# Side-chain replacements in a minibinder against precorrin-2 dehydrogenase

The target is precorrin-2 dehydrogenase from Lachnospiraceae.

Target sequence: MGYFPLYTDIRHFRILMVGGGAIALRRLKTLQMFHEHITVISPSVCKEIEDMVLEGFVTWISRSYVSGDLKNFDMVLAATDDREVNHIIFLEARREKIPVNISDCKEECSFYFPSVIKDGDIVIGVTSGGADHKKTKQTADRIRSLIWNQKD

Starting binder sequence: GLSPEELERRERERERDRRFADAADAAYNLAEATDDVEKLERLVRAFGKLMERAARLGVKPDSPAGRYLAEKMEQLEEIYARKAKEAGL

Predicted complex (target, then binder):
């Protein structure tokens, strides 16, 4: 079975991102199209995430994740390079019944984070459910190219 | 008193205001710490985006938080102008 496509209003969600690297950045760029504030917990963050802090999109808590950090959040994305930390977040999110995306384990995800294309009011999500990342990227890029060429 | 919904809304507004004040302080501290005019210009631009975001989230210009942001923007612009002049720009 695959992931059923749903469109969720997240404007009032308190969203936690755990991780400050390239995967976290890609997720934050996508979320920025739909939300005004994300909390990031990570010992360090890349330069572009630092820019997001200066712009008021991200609140950065400069430390590692600790048990209990999910309190008062409605959604969590775990994008660390530490399998054990990501797994702990999964277990805690499951216990607290918080929707979770785990970057390195689709089986632990309660929702999938698709490639997102936004053209005005039109939103297109592209996913293979983790079965073929290369085909997913190629398909999303083809769709983006079609939309961009029509604007010329 | 207040309904649970109204209490939650007020808490969100306080958290919002603290968040923007903290971001403003961070921008000011970075501006004081650098003589790099390109970094200063970038900070002024980023602070403009921060103020636009605050407005979209309901921060009024005449509120304590709105006045604090305006004060910090003015201070940031003064730092930029001074250090740009010192650099011969």

Every structure here is predicted, and every effect on binding is a call based on how a model scores the interface, with nothing measured.

## Step 1: R42D

R42D is inferior to the starting design by the score. Arg42, on the binder's second helix, forms a salt bridge with target Asp51, and with aspartate there the binder can no longer be placed reliably. The likely reason is that an attractive pair has become two carboxylates facing each other.

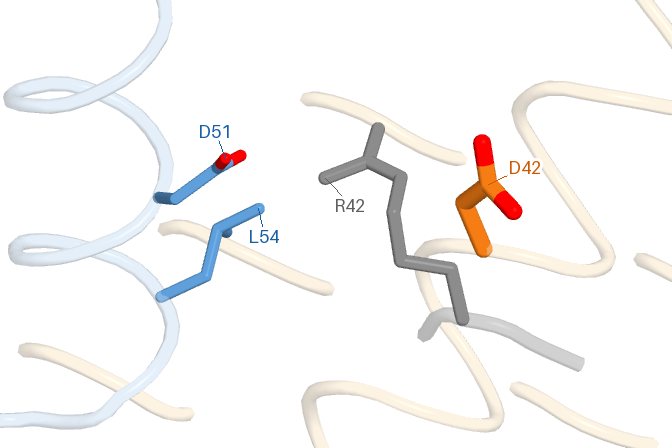
R42D beside target Asp51 and Leu54, with the old side chain in gray, the new one in orange and target residues in blue. In every panel, a dashed line is a polar contact in that particular model; the text counts only contacts that most of the models share.

## Step 2: R56L

By the score, R56L is inferior to the start, which remains the current lead. Binder Arg56, further along helix 2, pairs with target Glu36. Leucine has no charge to offer that carboxylate, which may be why the variant's docking is uncertain.

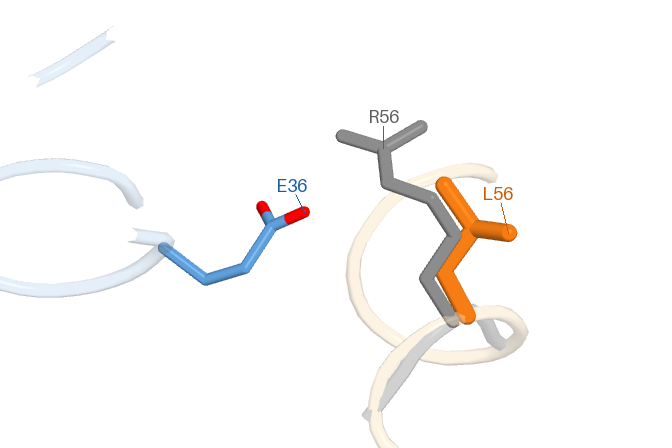
R56L near target Glu36, with the variant laid onto the earlier design's pose.

## Step 3: L50K

The replacement L50K comes out far inferior by the score. Leu50 of helix 2 rests against target Glu55, so a lysine might seem a natural partner, yet the prediction settles on no dependable arrangement. I suspect this spot has too little room, or too little water, for a long charged side chain.

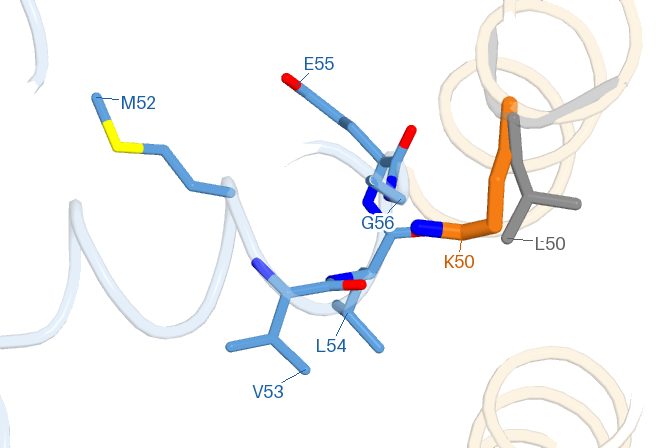
L50K superimposed on the earlier pose, with the target stretch from Met52 to Gly56.

## Step 4: R56Y

With R56Y, the design is far inferior by the score. The binder gives up the arginine that bridges to target Glu36, and no trustworthy pose emerges. Tyrosine can donate a hydrogen bond, but it is neutral, and its rigid ring is perhaps harder to accommodate than leucine.

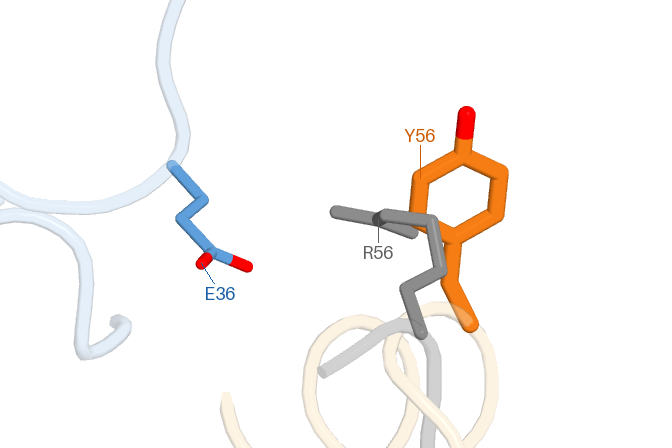
R56Y and target Glu36.

## Step 5: R19H

R19H scores as inferior to the current lead. Arg19, on the binder's first helix, lies against target His37 and hydrogen-bonds to it, whereas the histidine variant has no well-defined placement. Histidine can form hydrogen bonds too, but it may be too short to make the same contact.

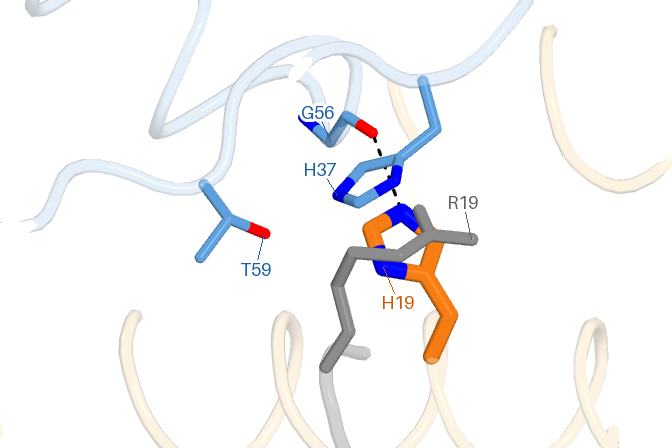
R19H with target His37, Gly56 and Thr59.

## Step 6: E15Q

E15Q is about level with the current lead by the score and is not carried forward. Neither glutamate nor glutamine at this helix 1 position holds a persistent contact with the target, so in this design the charge appears to matter little.

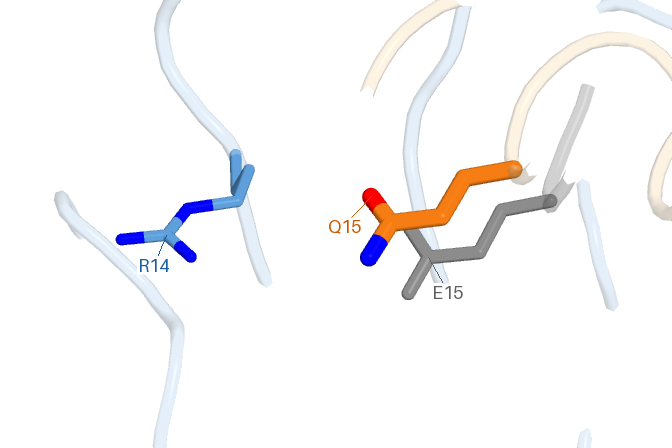
E15Q and target Arg14.

## Step 7: R19N

The score rates R19N as inferior. In place of binder Arg19's hydrogen bond and packing with target His37, we get a complex too uncertain to interpret. Asparagine, like histidine, is polar but shorter than arginine, which suggests that hydrogen-bonding groups are of little use here without reach.

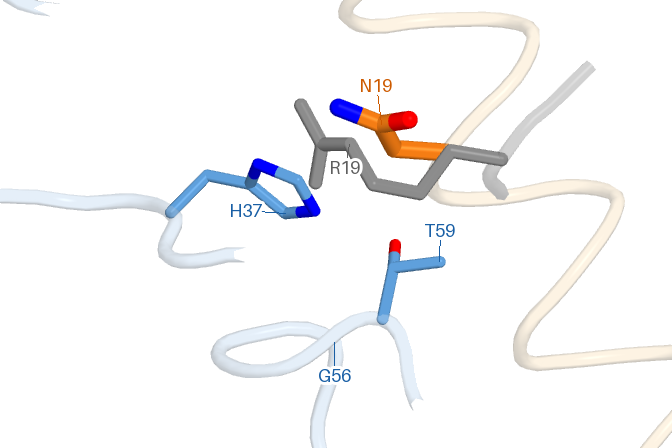
R19N alongside target His37, Gly56 and Thr59.

## Step 8: R19W

R19W is superior by the score and becomes the current lead. Binder Trp19 keeps both the hydrogen bond and the packing with target His37. Its indole combines an NH donor with a broad, rigid face, which plausibly suits a histidine neighbour better than flexible arginine does.

Other contacts shift too. Binder Arg12 now meets target His12, binder Glu15 forms a salt bridge with target Arg14, and binder Arg53 gains a hydrogen bond to the backbone of target Glu36. Meanwhile binder Arg42 loses its bridge to target Asp51, and binder Lys49 lets go of target Glu55. The benefit may therefore extend beyond the ring itself.

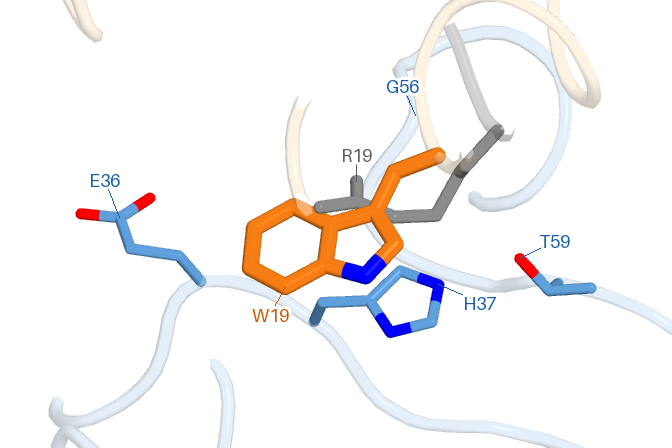
R19W with target Glu36, His37, Gly56 and Thr59.

## Step 9: L57R

Made on the Trp19 design, L57R is far inferior by the score. Leu57 of helix 2 sits against target Glu36, and the arginine variant cannot be docked with confidence. That glutamate already pairs with binder Arg53, so another long cation may crowd the site while removing a useful nonpolar surface.

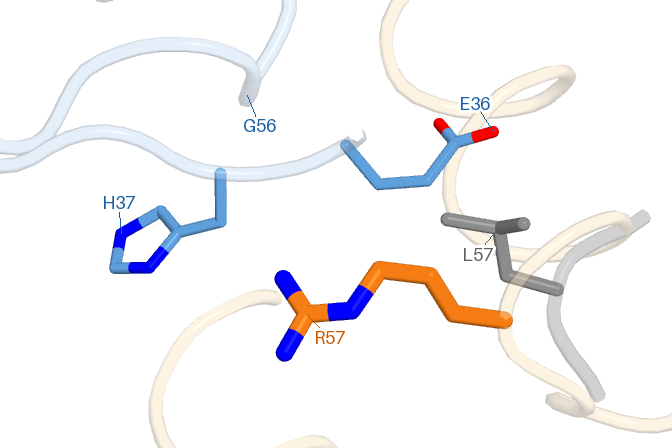
L57R near target Glu36, His37 and Gly56.

## Step 10: R56M

R56M proves inferior by the score. In the current lead, binder Arg56 only grazes target Glu36; methionine finds no lasting contact, and the binder adopts a different pose. So faint a contact hardly explains the result, though a longer-range attraction to the acidic target surface would fit all the neutral replacements tried here.

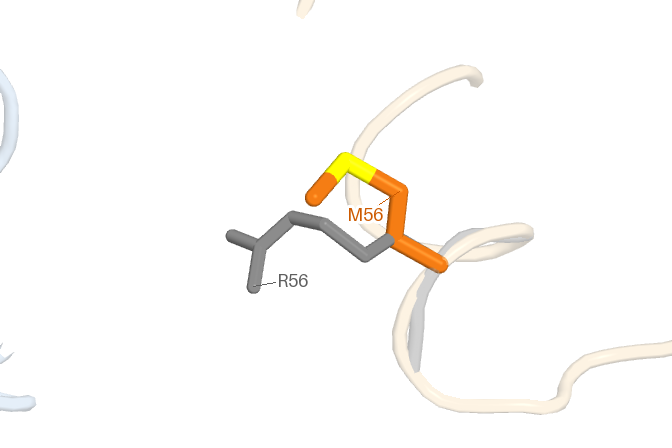
R56M with the old binder laid onto the new pose, and no target residue close enough to draw.

## Step 11: R12L

The R12L variant is far inferior to the current lead by the score. Arg12 of helix 1 leans on target His12, and with leucine the binder's position becomes doubtful. A shorter, branched side chain probably cannot reproduce arginine's reach or its flat, polar tip.

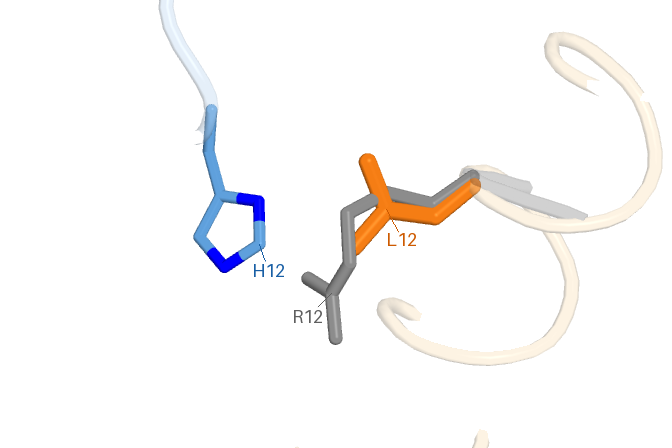
R12L and target His12, with the variant overlaid on the earlier pose.

## Step 12: W19S

By the score, W19S is far inferior. It removes the binder's indole, which covers target His37 and hydrogen-bonds to it, and leaves no reliable model of the complex. Together with histidine and asparagine, serine suggests that position 19 needs size as well as a donor.

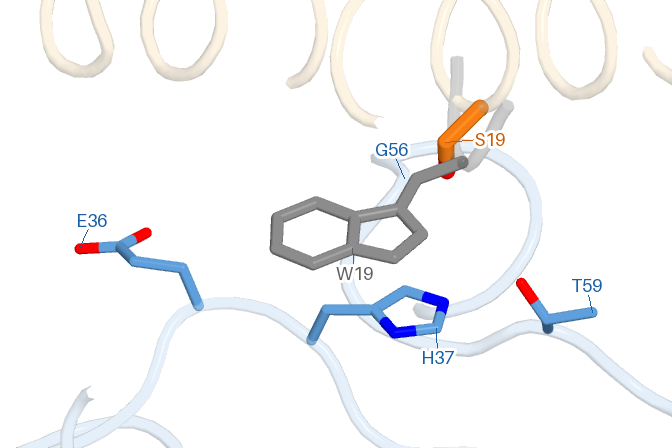
W19S among target Glu36, His37, Gly56 and Thr59.

## Step 13: L50F

L50F gives a design that is inferior by the score. Binder Leu50 contacts target Glu55, whereas Phe50 lies against target Thr59 in an altered pose. My reading is that the ring does not fit the original space, and the binder moves to a less favorable arrangement.

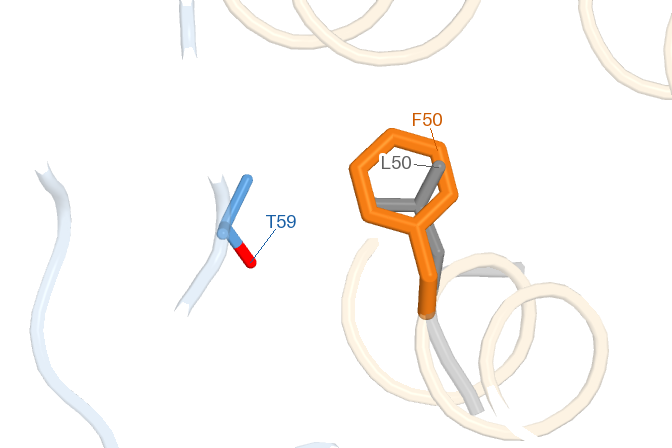
L50F and target Thr59, with the old binder superimposed on the new pose.

## Step 14: R53N

R53N ranks as far inferior by the score. Arg53 of helix 2 hydrogen-bonds to the target backbone at Glu36, Glu55 and Gly56, and forms a salt bridge with the Glu36 side chain. With asparagine, the docking is unresolved. A short neutral amide presumably cannot span these separate target segments as arginine does with its guanidinium group.

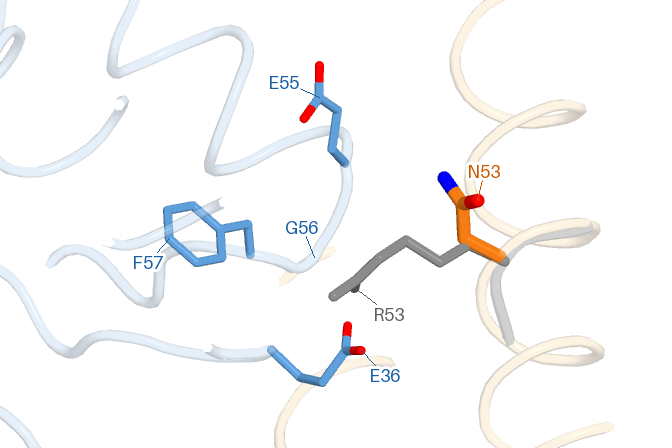
R53N laid onto the earlier pose, with target Glu36, Glu55, Gly56 and Phe57.

## Step 15: E11D

E11D leaves the score essentially unchanged, so the current lead keeps its glutamate. Glu11 of helix 1 just brushes target Arg14, and the shorter aspartate makes no consistent contact. That marginal interaction seems to contribute little.

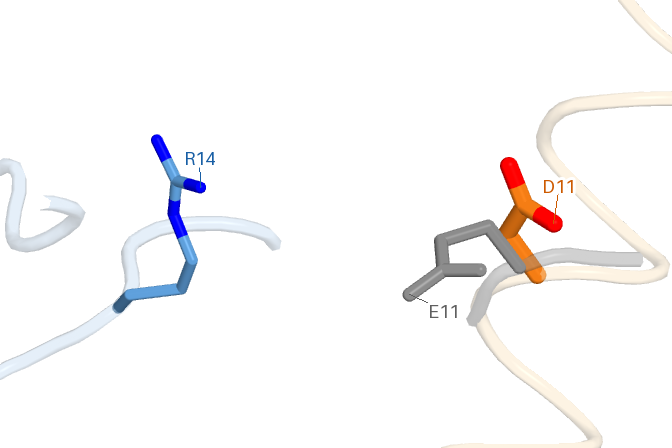
E11D and target Arg14.

## Step 16: L50A

The score places L50A as superior, and it joins R19W in the current lead. Binder Ala50 still touches target Glu55, as leucine did. Around it, binder Phe20 gains contact with target Gly56, and binder Ala23 and Ala46 with target Leu54, although binder Leu30 loses its contact with that leucine.

A methyl group probably lets the helices settle more closely against the target. Limited room would also account for the results with lysine and phenylalanine.

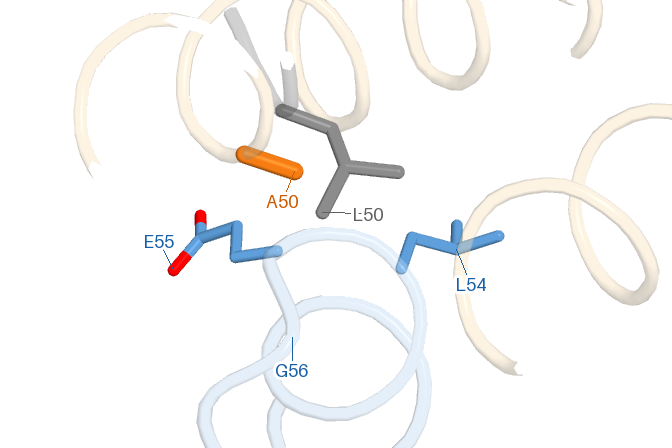
L50A beside target Leu54, Glu55 and Gly56.

## Step 17: R42E

R42E is inferior by the score and is set aside. In the current lead, binder Arg42 forms salt bridges with target Glu50 and Asp51 and rests against the latter. Glutamate manages only a glancing contact with target Lys47, and binder Lys49 loses its packing with target Glu55. As with aspartate, a negative charge seems poorly matched to this acidic patch, despite the nearby target lysine.

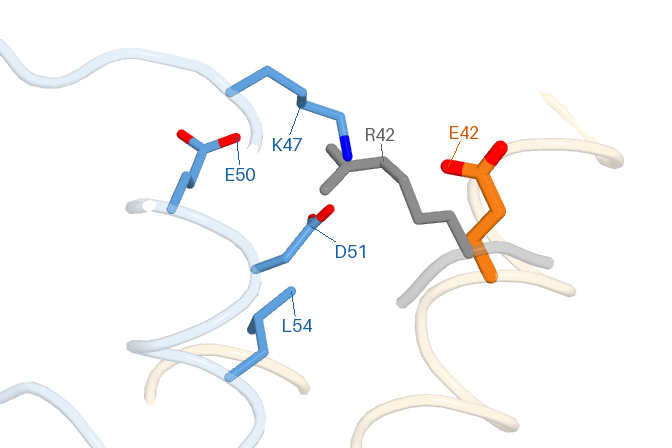
R42E with target Lys47, Glu50, Asp51 and Leu54.

## Step 18: L43I

L43I is far superior by the score and is kept. Both leucine and isoleucine at this helix 2 position contact target Leu54, which regains binder Leu30 as a neighbour and loses binder Ala23. Isoleucine branches closer to the backbone and may shape a better hydrophobic seat for the target leucine, but these modest contact changes do not explain the size of the gain.

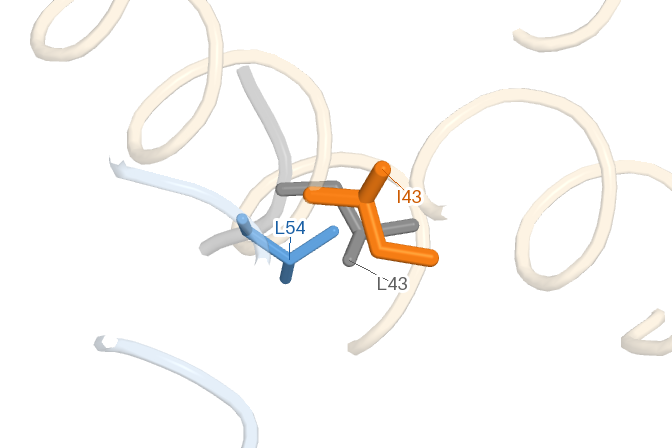
L43I and target Leu54.

## The resulting design

The best design overall carries R19W, L43I and L50A. It is far superior to the start by the score, and its interface is predicted with confidence.

Final binder sequence: GLSPEELERRERERERDRWFADAADAAYNLAEATDDVEKLERIVRAFGKAMERAARLGVKPDSPAGRYLAEKMEQLEEIYARKAKEAGL

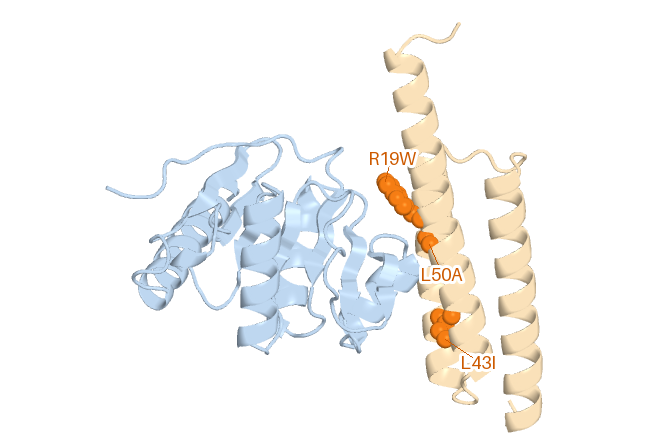
The whole final complex, with the target in pale blue, the binder in pale orange and the side chains that differ from the start as orange spheres.

## What this target wants from a binder

On helix 1, the predictions favor a large side chain with a hydrogen-bond donor at position 19. Tryptophan is the best tried, lying against target Glu36 and His37. They also favor arginine over leucine at position 12, against target His12. Binder Phe20 meets target Gly56 and binder Asp22 hydrogen-bonds to target Thr59, though neither is tested by replacement. Position 11 tolerates a shorter acid. Binder Glu15 pairs with target Arg14, and its tolerance of glutamine is seen only in a design lacking that bridge.

Around target Leu54 and Glu55, the predictions favor closely fitted nonpolar side chains on the binder: isoleucine at 43, supported by Leu30 and Ala46, and a small alanine at 50. Leucine is preferred to arginine at 57, against target Glu36.

For the target's acidic groups, the modelled interface relies on well-placed positive charges. Binder Arg53 ties target Glu36 to the backbone of Glu55 and Gly56, binder Arg42 pairs with target Asp51, and binder Lys49 with target Glu55. Arginine is also favored at binder position 56, although it has no steady contact in the final model.

The predictions argue against acids at binder position 42, short polar residues at 19 or 53, neutral replacements at 56 and bulk at 50. They also caution against adding a cation simply because a target glutamate is close: at 50 and 57, the better predicted binding comes from a nonpolar side chain that fits.